# A minibinder against a PEBP family protein

The target is a PEBP family protein from Candidatus Berkelbacteria.

Target sequence: MKLVSSDFQNNGELPAKFTCDGEGIWPNLQWSEFPAETKSFTFYLYDPDAPSGNFIHWFLINIPKEIVEIKSDEKPTCDELSNSSGKVGWYPPCPPSGKHRYVFEIFALSVEKLNISEIKNKTDLSSYILDSAQIIGLYQRK

Starting minibinder: QYSEKEEKIAKEYVEYYKKDNPDAETFDFNKAKDSLIQFLLMNGVEDAEKKVKVYEKMIKEYFGQ

Co-folded model of the target and the binder:
Amino acid sequence: MKLVSSDFQNNGELPAKFTCDGEGIWPNLQWSEFPAETKSFTFYLYDPDAPSGNFIHWFLINIPKEIVEIKSDEKPTCDELSNSSGKVGWYPPCPPSGKHRYVFEIFALSVEKLNISEIKNKTDLSSYILDSAQIIGLYQRK
Amino acid sequence: QYSEKEEKIAKEYVEYYKKDNPDAETFDFNKAKDSLIQFLLMNGVEDAEKKVKVYEKMIKEYFGQ
């Protein structure tokens, strides 16, 4: 499975427009080379460099198998789960200090629908994951 | 008057702020606000967007403002 962006390279700089220092919109993300038996996708964005551990910036489930792209600032068909602020949706990168990794993950799942009430974090997906990919953007406030 | 938890969080943020801004003589709250709110969320502070003004005051006092 592959995950790429037209807006940044893996382990490259995340442009400020996708952060609290800019418009705060999300970048383009495209995935491919997933198993033929894939029934849905889950998308997960987190910051592993947060002092509290993994801060969740965006968590999308139930993305239909025919969707293979998140367009910049356009939500795909999905169910949005809570980010680590306790609100639903995108929380822009805004590291309190230093350069942080922002890990964009896509999971190809063996089921068409997850029950929203049963999913709290990505570890709840483990029995359904067929394949996964990630891309990492780096950001430090200027 | 601040709780022990609030003072600990503010002091920790000052250390992070100084690491990124080693020559800072003042706290630039307008620039820092969004990252301070995120830091408060990371530390389990409820209503971080409302409470950020309390932390602004504490941090500015640390800088003598």

Every structure and outcome here is computed, and none rests on a binding measurement.

## The target's C-terminal end and the surface around Y91

We begin with K31H in the binder's helix 2. K31 hydrogen-bonds through its backbone to the target's R141, and also bonds to the backbone of K142. The replacement is favored by the calculation and becomes the current lead. Histidine keeps the R141 bond, while the K142 bond is absent from this model, so the contacts don't explain the gain. Less positive charge beside two basic target residues may help.

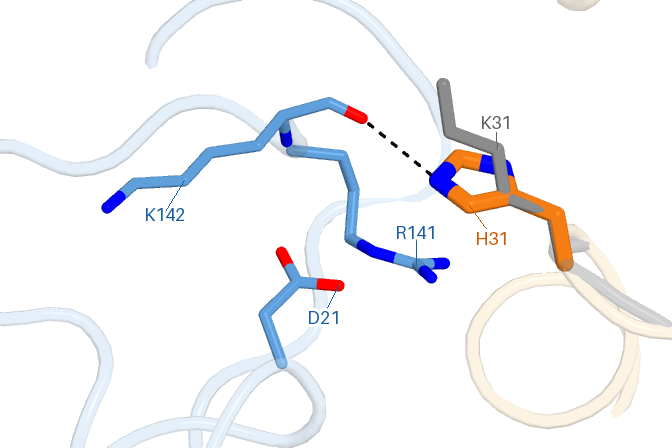
K31H near the target's D21, R141 and K142, with the old side chain gray, the new one orange and target residues blue. These views use one predicted model apiece and draw its polar contacts as dashes; the text goes by what most predictions agree on, which may be fewer bonds.

Next comes I37V, also in helix 2, where isoleucine only grazes the target's Y91. This is predicted to be neutral, and the lead keeps I37. Valine brushes Y91 just as lightly, suggesting that the missing carbon contributes little.

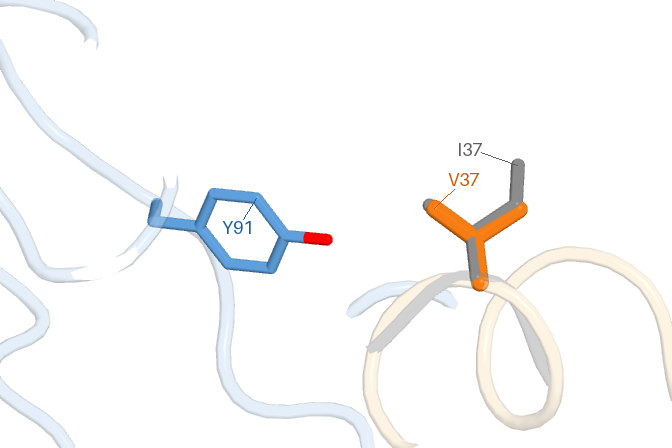
I37V beside the target's Y91.

One turn along, we try L41F. The binder's leucine rests against the target's F55, S85 and Y91. Computed binding goes down sharply. The variant has no reliable placement on the target, possibly because a rigid ring cannot fit the space that leucine fills.

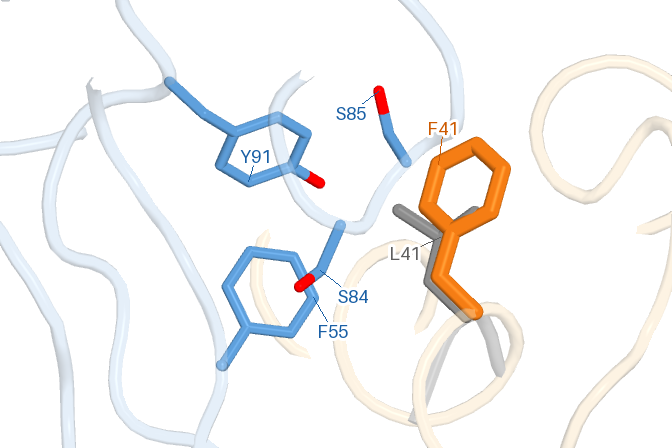
L41F with the target's F55, S84, S85 and Y91.

## Charged side chains against the target's loops

In the binder's helix 1, D20 lies against the target's S97 and hydrogen-bonds to the backbone of G98. The step is D20E. It is strongly disfavored by the calculation, and no dependable bound arrangement emerges. The charge is unchanged, so the likely trouble is reach: an extra carbon could carry the carboxylate past its backbone partner.

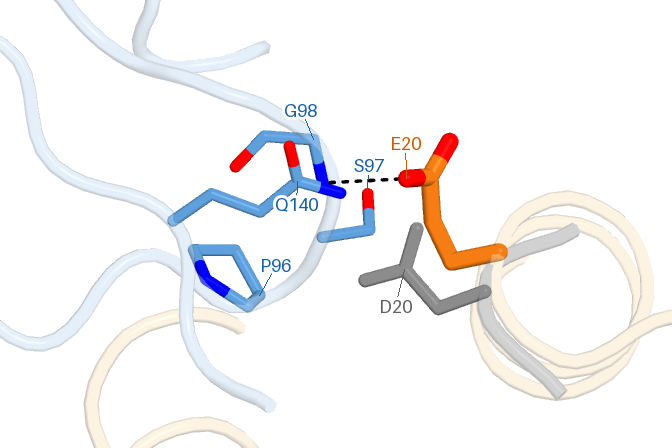
D20E with the target's P96, S97, G98 and Q140.

In helix 3, the binder's E49 forms a salt bridge with the target's K87. With E49N, predicted affinity decreases. The shorter, uncharged asparagine hardly reaches the lysine, which suggests that the charge pair is useful.

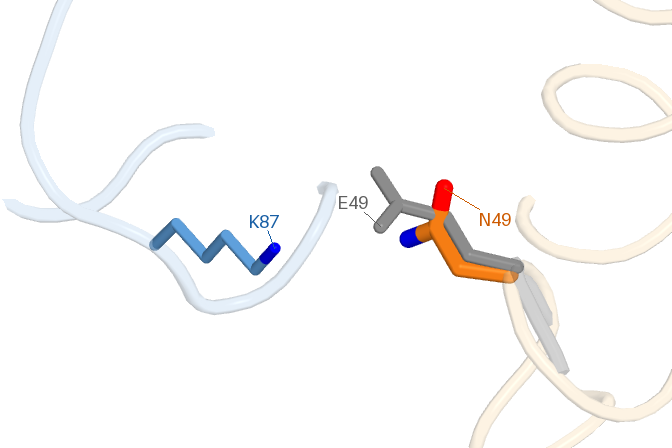
E49N opposite the target's K87.

## Helix 2 and the proline-rich loop

Now take Q38M, where the binder's glutamine sits against the target's F55, Y91 and C94. The variant is superior by the score, and the current lead now carries H31 and M38. Methionine keeps those partners and adds the target's P96. Nearby, the binder's S35 gives up its packing on C94 and gains a hydrogen bond to the backbone of P95. A flexible, nonpolar chain probably suits this aromatic and proline-lined surface better than an amide does.

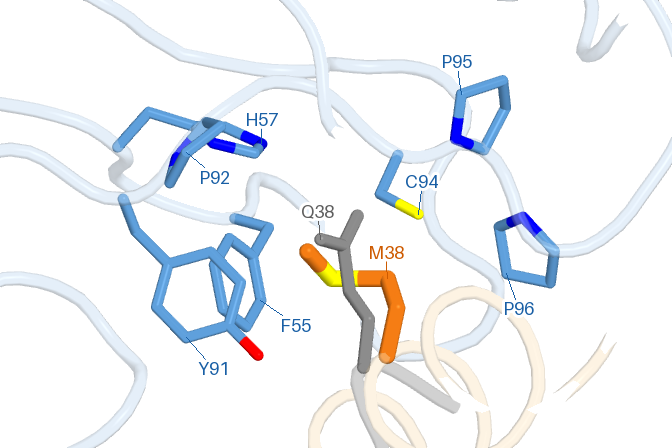
Q38M among the target's F55, H57, Y91, P92, C94, P95 and P96.

The next step, D34S, changes a binder aspartate that leans on the target's C20. Computed binding goes down. Serine still touches C20, so the contacts offer no clear cause, though aspartate's charge or shape may matter.

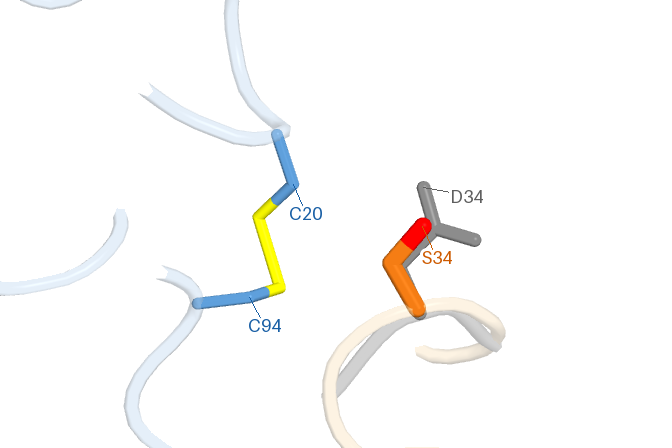
D34S near the target's C20 and C94.

Across in helix 1, we try Y13W, where the binder's tyrosine only skims the target's P96. This is predicted to be strongly deleterious. Tryptophan does pack against P96, but closer contact is no guarantee of benefit. Its bulk may disturb how the binder's helices sit together.

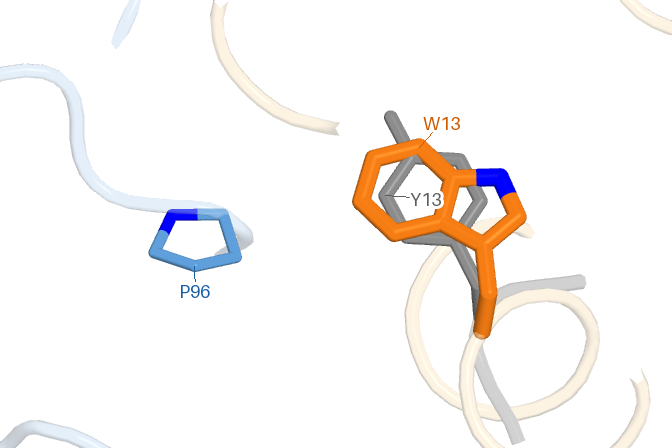
Y13W beside the target's P96.

Back in helix 2, the replacement is H31L. In the current lead, histidine has its backbone bond to the target's R141 and also bonds to the backbone of K142. Predicted affinity decreases steeply, and the model cannot settle on a complex. Leucine lacks lysine's charge too, so removing charge cannot be the whole story of histidine's advantage. The site seems to need a side chain that can hydrogen-bond.

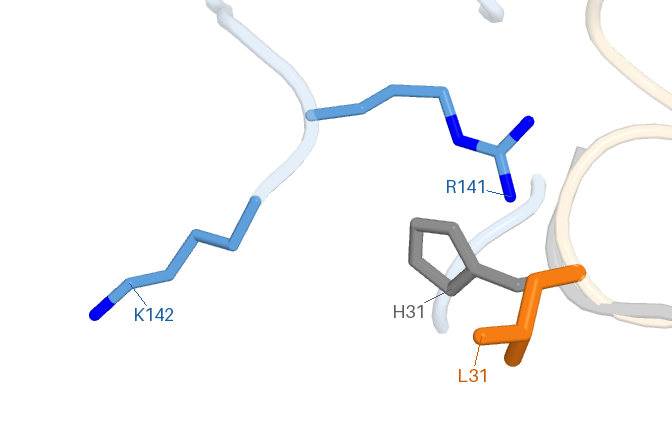
H31L with the target's R141 and K142.

M38I changes the binder methionine that contacts the target's F55, Y91, C94 and P96. The result is far inferior by the score. Isoleucine touches the same residues, but the binder's S35 returns to C94, losing both its bond to P95 and its packing on P96. Being nonpolar is apparently not enough. Glutamine and methionine both have slender chains, whereas isoleucine branches close to the backbone and may shift the helix against the loop.

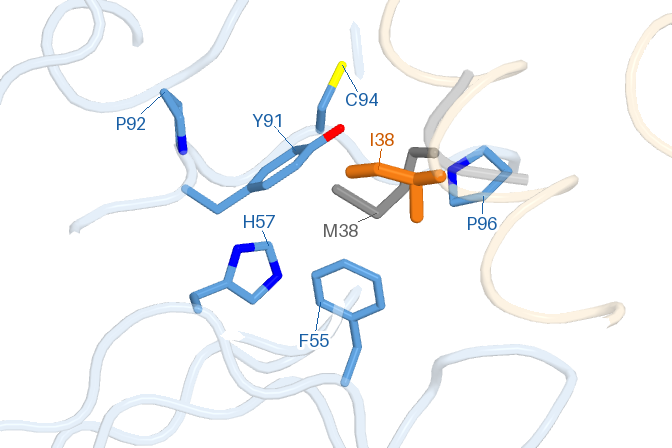
M38I among the target's F55, H57, Y91, P92, C94 and P96.

With L41K, we revisit the binder leucine that meets the target's F55, S85 and Y91. The calculation heavily disfavors it and finds no trustworthy pose. Placing a charge against those aromatic rings probably costs water contacts that the site cannot repay.

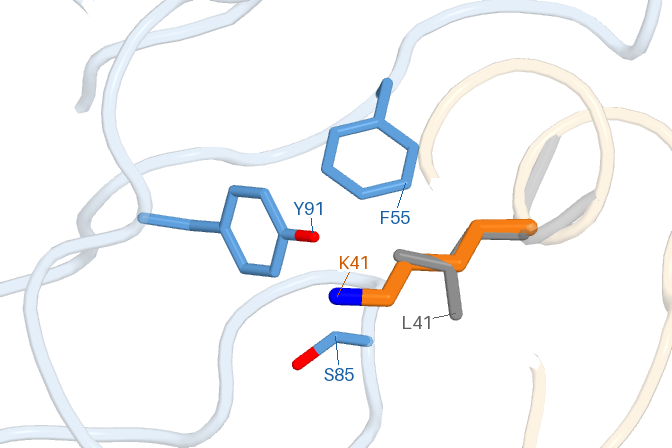
L41K laid onto the earlier design's pose, with the target's F55, S85 and Y91.

Then comes D34Y, at the binder's contact with the target's C20. Computed binding falls a long way, and the binder's placement becomes uncertain. Tyrosine may be too large here. Since the smaller serine also loses ground, aspartate seems to offer a useful combination of compactness and charge.

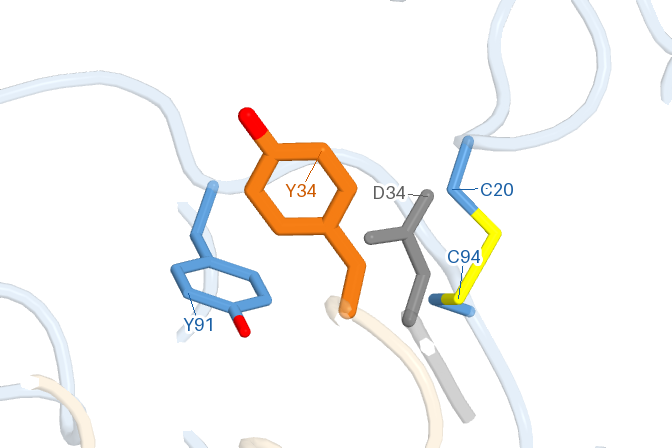
D34Y near the target's C20, Y91 and C94.

## Around the target's S97 and F55

In helix 1, the binder's Y16 packs against the target's S97, and the step is Y16W. Predicted affinity decreases greatly. Tryptophan holds S97 and reaches P96, while the binder's S35 loses its P95 bond and P96 packing. As with M38I, a large drop accompanies the loss of these S35 contacts, hinting that the bigger ring unsettles the fit along the loop.

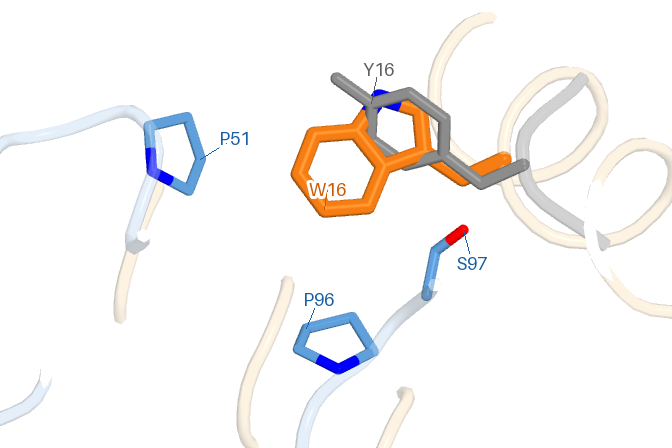
Y16W with the target's P51, P96 and S97.

At the same position, Y16L replaces the tyrosine resting on the target's S97. This is predicted to be beneficial, and L16 joins H31 and M38 in the current lead. Leucine still packs on S97, with no new partner to explain the gain. Leucine, tyrosine and tryptophan rank from smallest to largest, so less bulk may let the loop sit more comfortably.

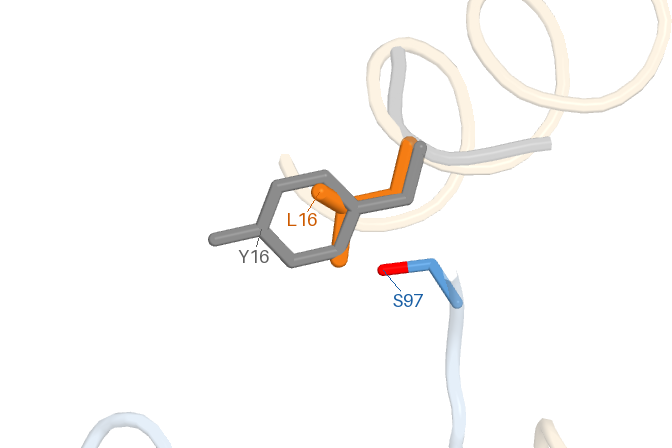
Y16L against the target's S97.

One turn away, D20L changes the binder aspartate that touches the target's S97 and bonds to the G98 backbone. The variant is much inferior by the score and lacks a convincing bound structure. Leucine is roughly the same length, but its side chain cannot hydrogen-bond, which may account for the loss.

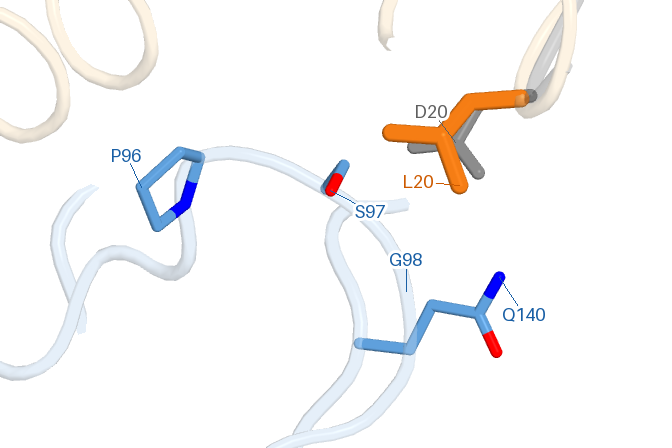
D20L laid onto the earlier design's pose, with the target's P96, S97, G98 and Q140.

In helix 2 we try L41Q, again at the binder's contact with the target's F55, S85 and Y91. Computed binding drops markedly, with no well-defined pose. A neutral amide thus joins a charged chain and an aromatic ring in faring poorly, suggesting that both leucine's shape and its nonpolar character matter.

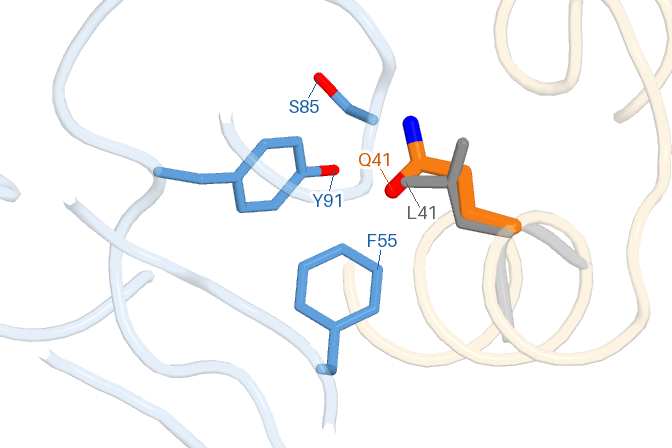
L41Q laid onto the earlier design's pose, with the target's F55, S85 and Y91.

D20K puts lysine in place of the binder aspartate at the target's S97 and G98. It is predicted to be severely deleterious, and again no reliable complex appears. Lysine is longer and opposite in charge. Taken with glutamate and leucine, it points to a need for a short hydrogen-bond acceptor.

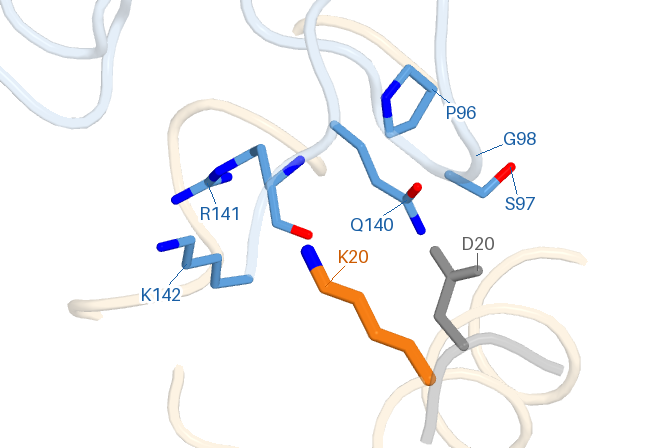
D20K with the target's P96, S97, G98, Q140, R141 and K142.

## The interface as a whole

The best design overall carries K31H, Q38M and Y16L. It is far superior to the start by the score, and its interface is predicted with confidence.

Final minibinder: QYSEKEEKIAKEYVELYKKDNPDAETFDFNHAKDSLIMFLLMNGVEDAEKKVKVYEKMIKEYFGQ

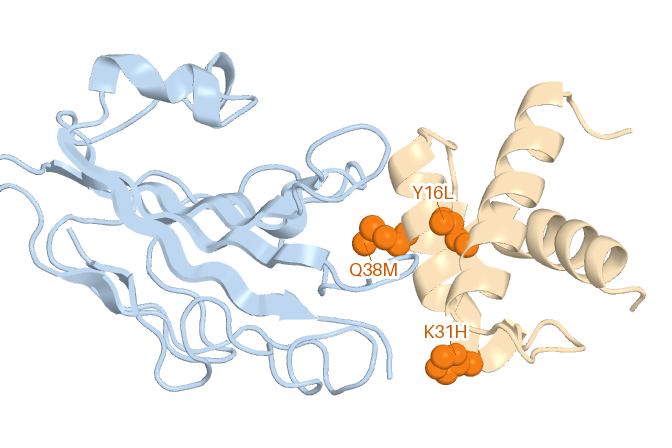
The final complex, with the target pale blue, the binder pale orange and side chains that differ from the start shown as orange spheres.

The predictions favor a nonpolar center on the binder's helix 2: flexible methionine at 38 against the target's F55, Y91, C94 and P96, and leucine at 41 against F55, S85 and Y91. The binder's F39 and M42 also pack on P96, and its S35 bonds to P95 and R141, though these three positions are not varied here.

Around that center, the predictions favor specific polar partners: the binder's D20 for the target's G98 backbone, H31 for R141 and K142, D34 beside C20, and E49 for K87. Leucine is the preferred side chain at binder position 16, against the target's S97, while 37 tolerates either isoleucine or valine.

On the binder, the calculations advise against tryptophan at 13 or 16, leucine at 31, serine or tyrosine at 34, isoleucine at 38, polar or aromatic side chains at 41, and giving up the aspartate at 20 or the salt bridge at 49. This target appears to reward a close fit along its proline-rich loop more than added bulk.